# Nanobody variants against the sulfurtransferase TusA

Target, sulfurtransferase TusA: MSENIHTLDARGLNCPLPILKTKKAIAALAAGDILEVTSTDPGSVKDLDSFCSQTGHEMVSSEQLENGFFFRIRKV

Starting nanobody (numbered sequentially along the chain): QLQLVESGGGLVQAGGSMRLSCAASGSIAGIPYGWHRQAPGKQRELVAAIWGGMTLYDDSVKGRFTISRDNTKNTVYLQMNSLKVEDTAVYYCARYEEGYDITIYWGQGTQVTVSS

Predicted structure:
């Protein structure tokens, strides 16, 4: 089985916009695909954790970068 | 043309409760909505958002505020319990329409004042 990797740039967007864009992007993916999200609003860390917990999607990684945040979310 | 009409604001004592309503002129089904607030001298900030079966809350209101909606009345609500003086702000209803980018449609705002 293969998984496809998709990217979403949500830098410069304030909550809830990064989460709403993530919802839209992940809806178009197949099960097992990875969405890589980049953001700058610190609130996105907790909100994307909540998004994954509420939807059942897997937070594969959540990283703080020098100038933002980076997430890998697997569509379940 | 879309219109958002907020109601329910006013003066309330700390510890009290208040419910805000946001009546939309069209269907709200399937469309994300939120409540934001702006206190004097501060930037407008997210309070709560709702879409599908999901909700998000700012940490400062979690456990005290509940966002909900009634699709048959095209109305979004914010139930505010255990109100604090720091909840004093103008509260704005927001509708987030997805297209090429997300467009935010704002209501006119309703004042909530919490007195000690």
């Amino acid at each position: 089985m293969s998984e496809n990797i998709h990217t979403l740039d949500a830098r410069g967007l304030n909550c809830p916009l990064p989460i709403l864009k993530t919802k839209k992007a992940i809806a178009a993916l197949a099960a097992g695909d990875i969405l890589e999200v980049t953001s700058t609003d610190p609130g996105s860390v907790k909100d994307l954790d909540s998004f994954c917990s509420q939807t059942g999607h897997e937070m594969v990684s959540s990283e703080q970068l020098e100038n933002g945040f980076f997430f890998r979310i697997r569509k379940v | 043309q879309l219109q958002l009409v907020e109601s329910g604001g006013g003066l309330v004592q700390a510890g009290g409760s208040m419910r805000l309503s946001c009546a939309a002129s069209g269907s709200i089904a399937g469309i994300p909505y939120g409540w934001h607030r702006q206190a004097p001298g501060k930037q407008r900030e997210l309070v709560a958002a709702i879409w599908g079966g999901m909700t998000l809350y700012d940490d400062s209101v979690k456990g005290r505020f509940t966002i909900s909606r009634d699709n048959t009345k095209n109305t979004v609500y914010l139930q505010m319990n255990s109100l604090k003086v720091e909840d004093t702000a103008v509260y704005y209803c927001a509708r987030y329409e997805e297209g090429y980018d997300i467009t935010i449609y704002w209501g006119q705002g309703t004042q909530v004042t919490v007195s000690s």

All structures, and all verdicts on whether a mutation helped or hurt binding, were computed rather than measured.

## Step 1: Thr55Asp + Ile104Val

In the starting design, the first reference, binder Thr55 in CDR2 made a backbone hydrogen bond to target Gln54, and Ile104 in CDR3 rested on target Leu17. The pair was predicted to be tolerated, and the reference stayed. Both contacts survived, probably because a backbone bond can accommodate different side chains and valine keeps isoleucine's branched, nonpolar character.

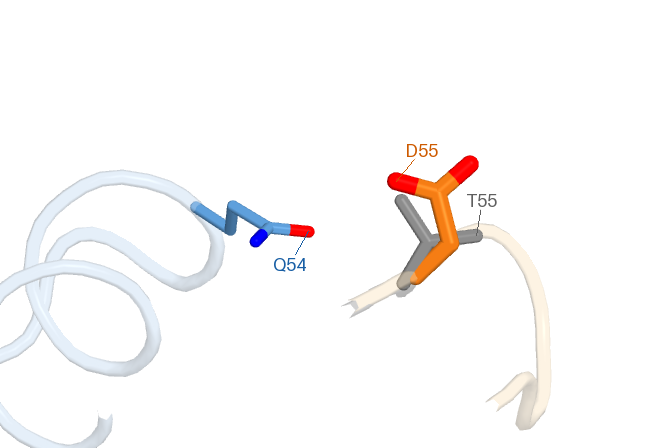
Thr55Asp beside target Gln54, with the old side chain in gray, the new one in orange and the target in blue. In every panel, a dashed line is a polar contact in that particular model; the description keeps to bonds found in a majority of the models.

## Step 2: Met54Gln + Tyr96Gln

Binder Met54 in CDR2 lay against target Gln54 and Thr55, while Tyr96 in CDR3 covered the target's helical Pro16, Leu17 and Leu20. Predicted affinity fell sharply, and both mutations were dropped. The variant could not be placed reliably. Glutamine may have been too polar a substitute for these packing side chains, though the two effects could not be separated.

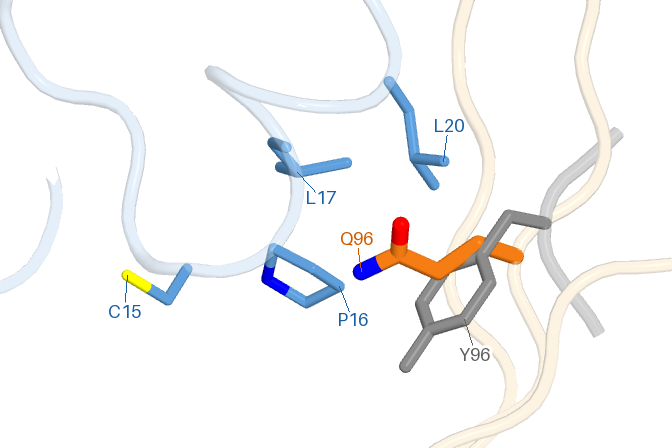
Tyr96Gln with target Cys15, Pro16, Leu17 and Leu20.

## Step 3: Gly53Tyr + Thr55Asn

In CDR2, Gly53 had no consistent partner, and Thr55 held its backbone bond to target Gln54. The variant performed about like the reference in silico and was not adopted. Asn55 kept the bond, and Tyr53 found no lasting contact, so its ring apparently added nothing to the interface.

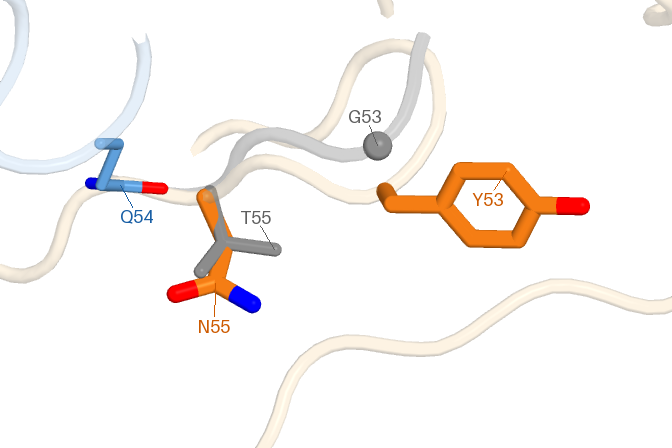
Gly53Tyr + Thr55Asn with target Gln54.

## Step 4: Met54Tyr + Ile104Met

Binder Met54 had touched target Gln54 and Thr55, and binder Ile104 had touched target Leu17. Predicted affinity held level, leaving the reference in place. Each replacement met the same partners as before, suggesting that both sites could accept another side chain with ample nonpolar surface.

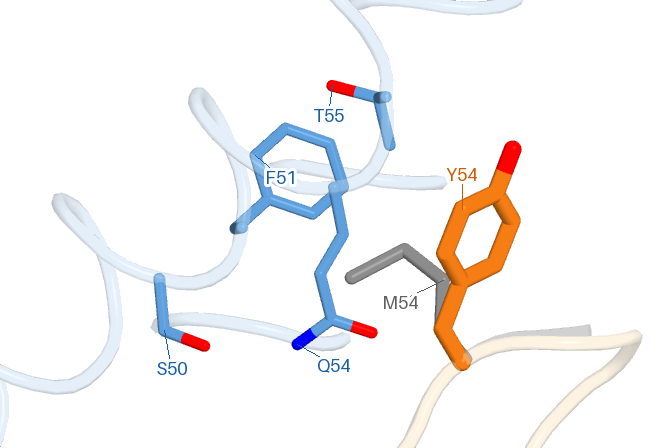
Met54Tyr with target Ser50, Phe51, Gln54 and Thr55.

## Step 5: Tyr57Phe + Ile104Leu

Tyr57 in CDR2 only grazed target Lys46, while binder Ile104 sat on target Leu17. By the model, binding was about as likely as before, and neither mutation was kept. Phe57 made a backbone hydrogen bond to target Lys46 and Leu104 still met target Leu17, but binder Glu98 stopped packing against target Lys24. The tyrosine hydroxyl seemed dispensable.

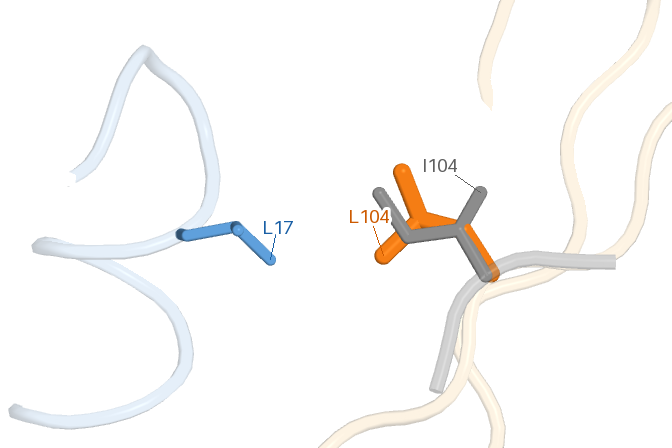
Ile104Leu beside target Leu17.

## Step 6: Glu98Gln + Asp101Trp

These acidic CDR3 residues faced target lysines, Glu98 leaning on Lys24 and Asp101 brushing Lys21. The variant was predicted to bind worse and was set aside. No dependable pose emerged. Removing two negative charges may have reduced attraction to this lysine-rich helix, or the bulky tryptophan may have fitted poorly; neither acid was shown to be necessary by itself.

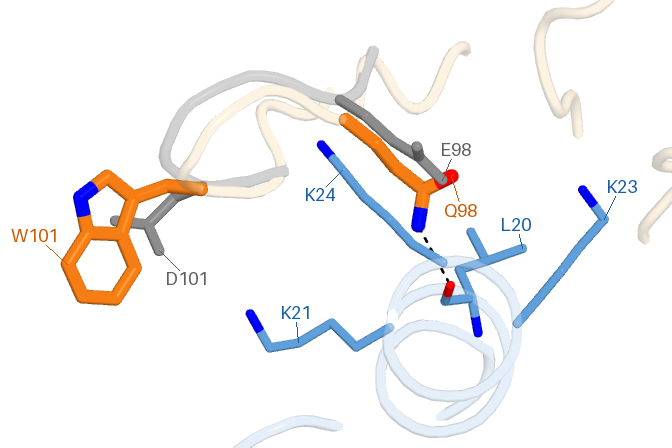
Glu98Gln + Asp101Trp with target Leu20, Lys21, Lys23 and Lys24.

## Step 7: Gly53Ala + Met54Leu

Binder Gly53 lacked a stable contact, and its neighbor Met54 lay on target Gln54 and Thr55. Predicted affinity rose sharply, and this variant became the reference.

Leu54 packed against target Lys23, Phe51 and Gln54, spanning two helical stretches, while Ala53 just reached target Gln54. Elsewhere, binder Tyr57 gained a backbone hydrogen bond to target Lys46, and binder Trp51 lost contact with target Ile19. Leucine's branched tip plausibly suited the phenylalanine ring and the lysine's hydrocarbon stem, although alanine may also have helped by stiffening the loop.

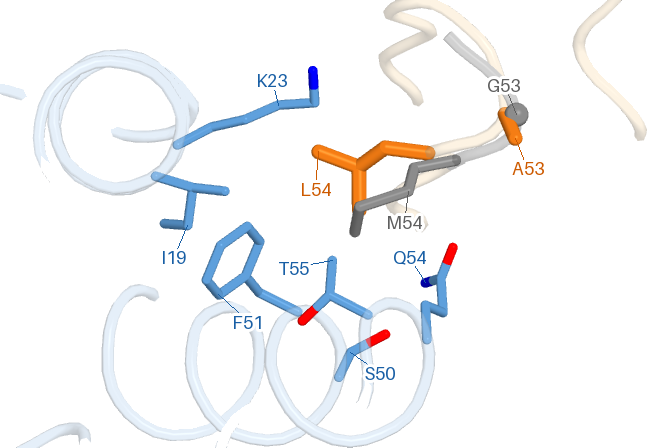
Gly53Ala + Met54Leu with target Ile19, Lys23, Ser50, Phe51, Gln54 and Thr55.

## Step 8: Trp51Asp + Leu54Asp

In CDR2, Trp51 covered target Leu20 and Lys23, and Leu54 nestled against target Lys23, Phe51 and Gln54. The two aspartates were predicted to be severely damaging and were discarded. The model found no convincing arrangement for the complex. Burying short, charged side chains against nonpolar surface probably cost more than the nearby lysine could repay.

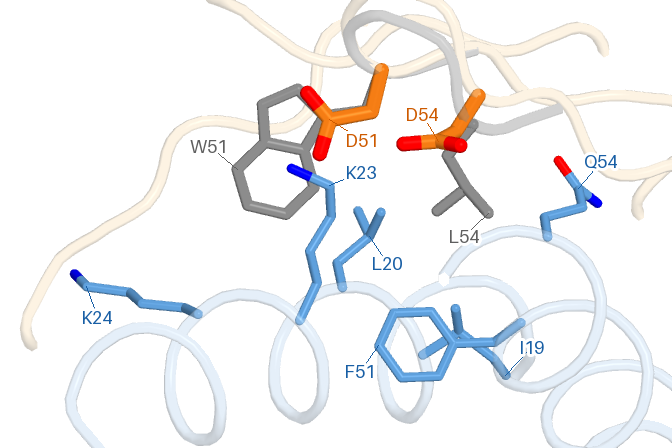
Trp51Asp + Leu54Asp laid onto the earlier design's pose, with target Ile19, Leu20, Lys23, Lys24, Phe51 and Gln54.

## Step 9: Trp51Gln + Gly52Asp

Binder Trp51 lay over target Leu20 and Lys23, and the adjacent Gly52 had no regular partner. This pair outperformed the reference in silico and was carried forward.

Gln51 retained only the contact with target Lys23, and Asp52 formed a salt bridge to that same lysine. Binder Ile104 no longer packed against target Leu17. The new charge pair likely outweighed the lost packing, perhaps with the slimmer glutamine leaving room for it, but neither mutation was tried alone.

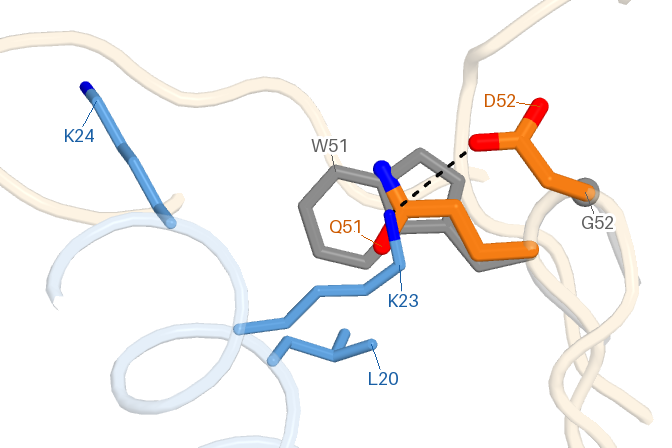
Trp51Gln + Gly52Asp with target Leu20, Lys23 and Lys24.

## Step 10: Thr55Leu + Tyr57Trp

In the new reference, binder Thr55 still made its backbone bond to target Gln54, and binder Tyr57 skimmed target Asp47. Predicted affinity fell, so the reference stood. Leu55 and Trp57 reproduced those contacts, but a salt bridge between binder Glu98 and target Lys24 disappeared. The local contacts did not explain the decline, which may have involved that indirect loss.

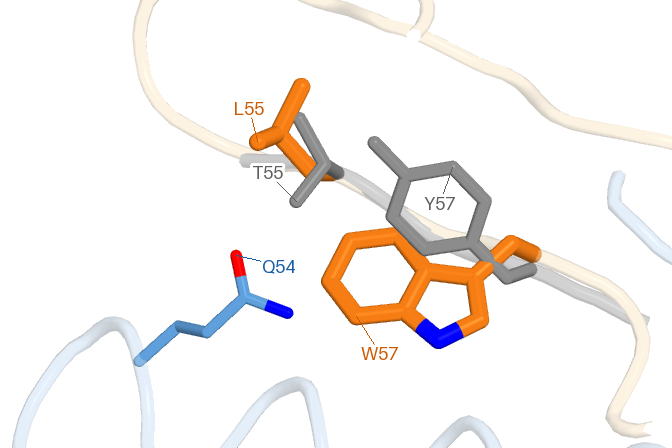
Thr55Leu + Tyr57Trp with target Gln54.

## Step 11: Tyr96Trp + Gly99Asp

In CDR3, Tyr96 covered target Pro16, Leu17 and Leu20, while Gly99 by now had no persistent contact. The model rated the variant less likely to bind, and it was dropped. Trp96 met the same residues and Asp99 found no steady partner, so the contacts offered no explanation. A poorer fit of the larger ring or the loss of glycine's flexibility remained possible.

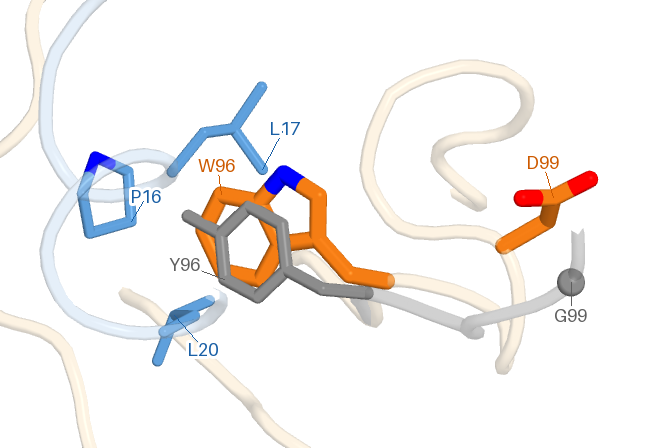
Tyr96Trp + Gly99Asp with target Pro16, Leu17 and Leu20.

## Step 12: Ala53Ser + Glu98Leu

Ala53 in CDR2 lightly touched target Gln54, and Glu98 in CDR3 both packed against target Lys24 and formed a salt bridge with it. The change was predicted to be advantageous, and the variant took over as the reference.

Ser53 remained marginal. Leu98 gave up the salt bridge but lay against target Leu20 and Lys21 and made a backbone hydrogen bond to target Lys24. Binder Ile102 also gained contact with Leu13 in a target loop. Broader nonpolar packing along the helix seemed the likeliest benefit, though a contribution from serine could not be excluded.

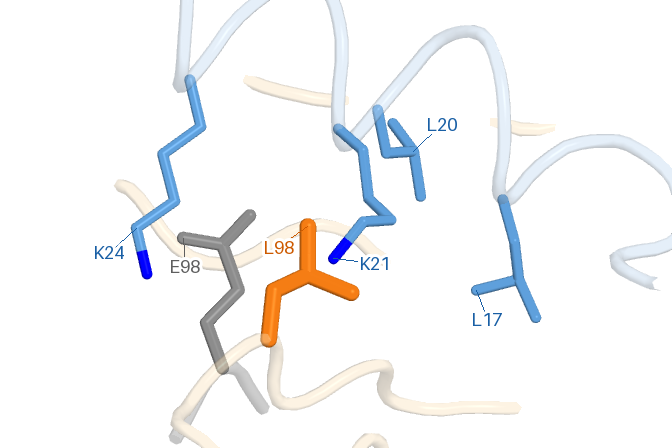
Glu98Leu with target Leu17, Leu20, Lys21 and Lys24.

## Step 13: Gln51Lys + Asp52Arg

Both CDR2 residues engaged target Lys23, Gln51 by packing and Asp52 through its salt bridge. The variant was predicted to bind far worse and was rejected. Lys51 still touched that lysine, but Arg52 had no stable partner. Two positive charges beside a target lysine probably turned attraction into repulsion.

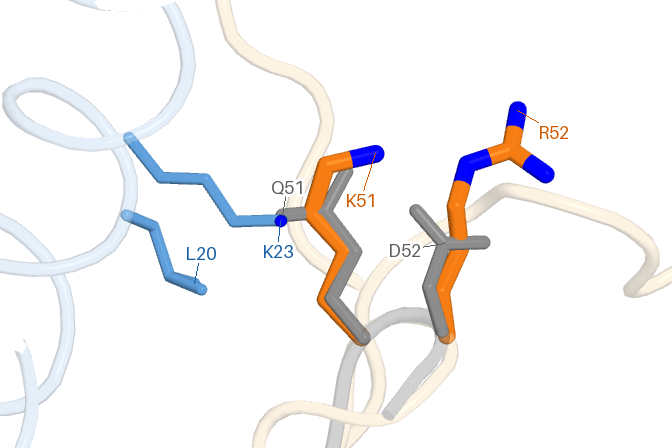
Gln51Lys + Asp52Arg with target Leu20 and Lys23.

## Step 14: Asp52Gly + Ile104Thr

Binder Asp52 paired with target Lys23, whereas binder Ile104 made only glancing contact with target Leu17. Predicted affinity fell steeply, and the reference was retained. Neither new residue held a contact, and binder Tyr57 lost its backbone bond to target Lys46. The missing salt bridge was the likelier cause, since earlier designs with Gly52 also had Trp51 to supply packing. The polar threonine may have added to the loss.

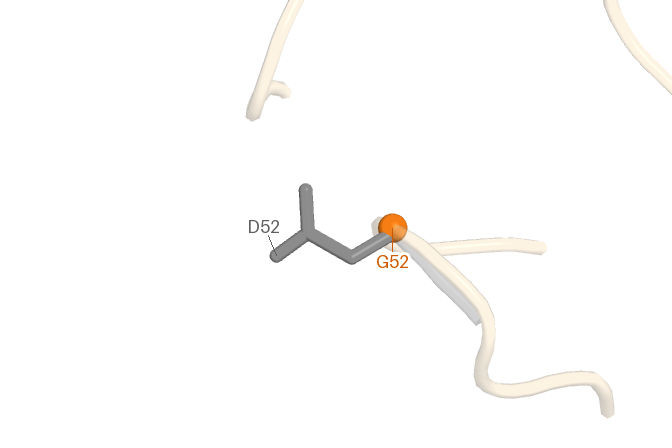
Asp52Gly with the old binder laid onto the new pose and no target residue near enough to draw.

## Step 15: Ser53His + Leu56Met

In CDR2, Ser53 brushed target Gln54 and Leu56 rested on target Ile19. The pair underperformed in silico and was not kept. His53 stayed peripheral and Met56 reached target Leu20 as well as Ile19, but binder Tyr57 lost its backbone bond to target Lys46. The longer side chains may have nudged the loop, costing more than the added contact returned.

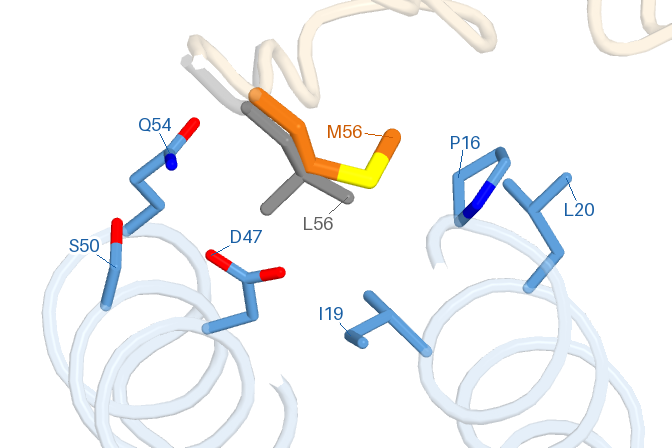
Leu56Met with target Pro16, Ile19, Leu20, Asp47, Ser50 and Gln54.

## Step 16: Leu54Val + Tyr96Asp

Binder Leu54 contacted target Lys23, Phe51 and Gln54, and binder Tyr96 lay across target Pro16, Leu17 and Leu20. By the model, the variant was much less likely to bind, and it was abandoned. Its position on the target was uncertain. Aspartate probably suited the nonpolar patch poorly, and valine may have lacked leucine's reach. As in step 2, the two positions' effects were entangled.

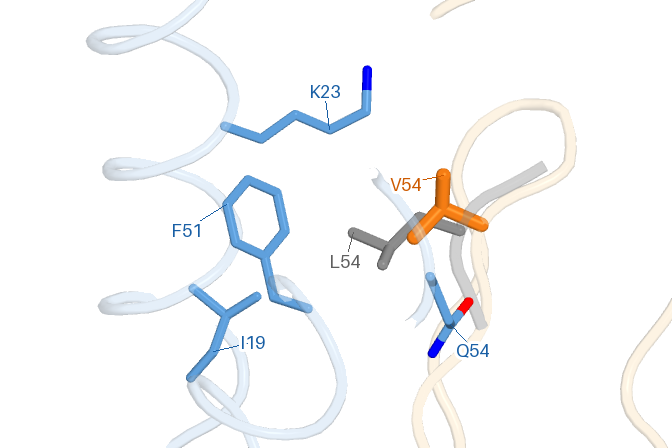
Leu54Val laid onto the earlier design's pose, with target Ile19, Lys23, Phe51 and Gln54.

## Step 17: Leu54Thr + Tyr57Gln

Binder Leu54 sat among target Lys23, Phe51 and Gln54, while binder Tyr57 made its backbone bond to target Lys46. These mutations were predicted to be highly damaging, and the reference stayed. The nanobody adopted a different pose, with Thr54 faintly touching target Gly12, Asn14 and Leu17, and Gln57 holding no contact. Smaller, more polar side chains apparently could not anchor CDR2 at its former site.

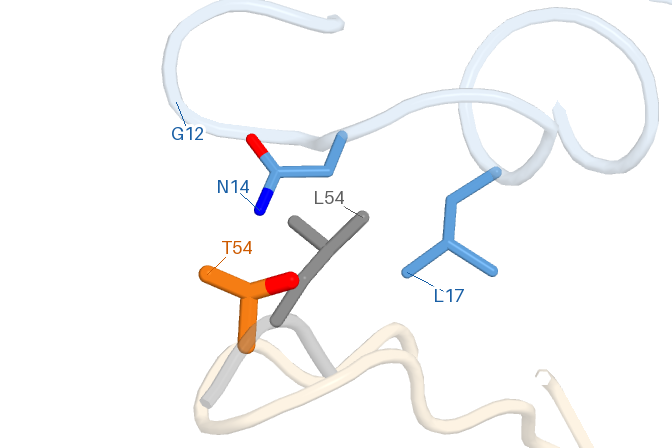
Leu54Thr with the old binder laid onto the new pose, alongside target Gly12, Asn14 and Leu17.

## Step 18: Ala49Ile + Tyr57Lys

In CDR2, Ala49 lay against target Pro16, and Tyr57 made the backbone bond to target Lys46. The variant underperformed badly in silico and was dropped. Ile49 reached target Leu20 as well as Pro16, and binder Leu56 picked up target Ser50, but Lys57 had no lasting contact. Repulsion from target Lys46, crowding by the isoleucine, or both may have outweighed the extra packing.

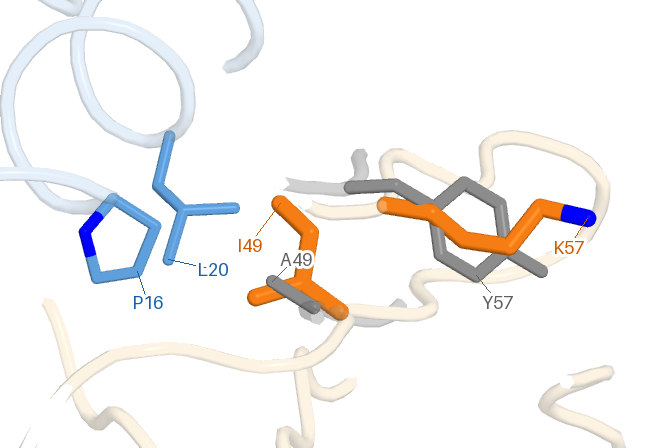
Ala49Ile + Tyr57Lys with target Pro16 and Leu20.

## Final design: Trp51Gln + Gly52Asp + Gly53Ser + Met54Leu + Glu98Leu

The best design was the reference from step 12, which built on steps 7 and 9. It was predicted to bind far better than the start, with a confidently modelled interface.

Final sequence: QLQLVESGGGLVQAGGSMRLSCAASGSIAGIPYGWHRQAPGKQRELVAAIQDSLTLYDDSVKGRFTISRDNTKNTVYLQMNSLKVEDTAVYYCARYELGYDITIYWGQGTQVTVSS

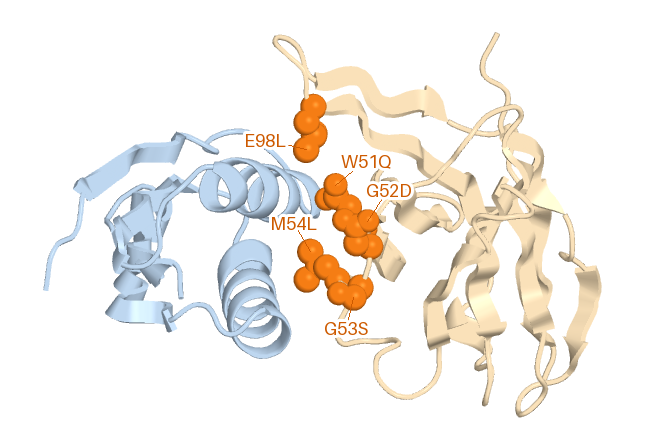
The whole final complex, with the target in pale blue, the binder in pale orange and the side chains that differ from the start as orange spheres.

## What the predictions favored against TusA

The predictions favored nonpolar cover for the target's helical Pro16, Leu17, Ile19 and Leu20. Binder Tyr96 and Leu98 supplied it along with Pro32, Leu46, Ala49, Leu56 and Ile102. In CDR2, they favored leucine at position 54, reaching target Phe51, and aspartate at 52 beside a neutral Gln51, pairing with target Lys23. Backbone hydrogen bonds linked binder Thr55 and Tyr57 to target Gln54 and Lys46, respectively. Small polar residues suited binder position 55, tyrosine or phenylalanine suited 57, and several nonpolar residues were tolerated at 104.

The predictions argued against positive charge at binder positions 51, 52 and 57, which faced target lysines, and against small or strongly polar replacements at 54 and 96. Added bulk at 49, 57 or 96 also accompanied lower predicted affinity, even when contacts were kept or gained. Because every mutation was made in a pair, these preferences for single positions remained inferences.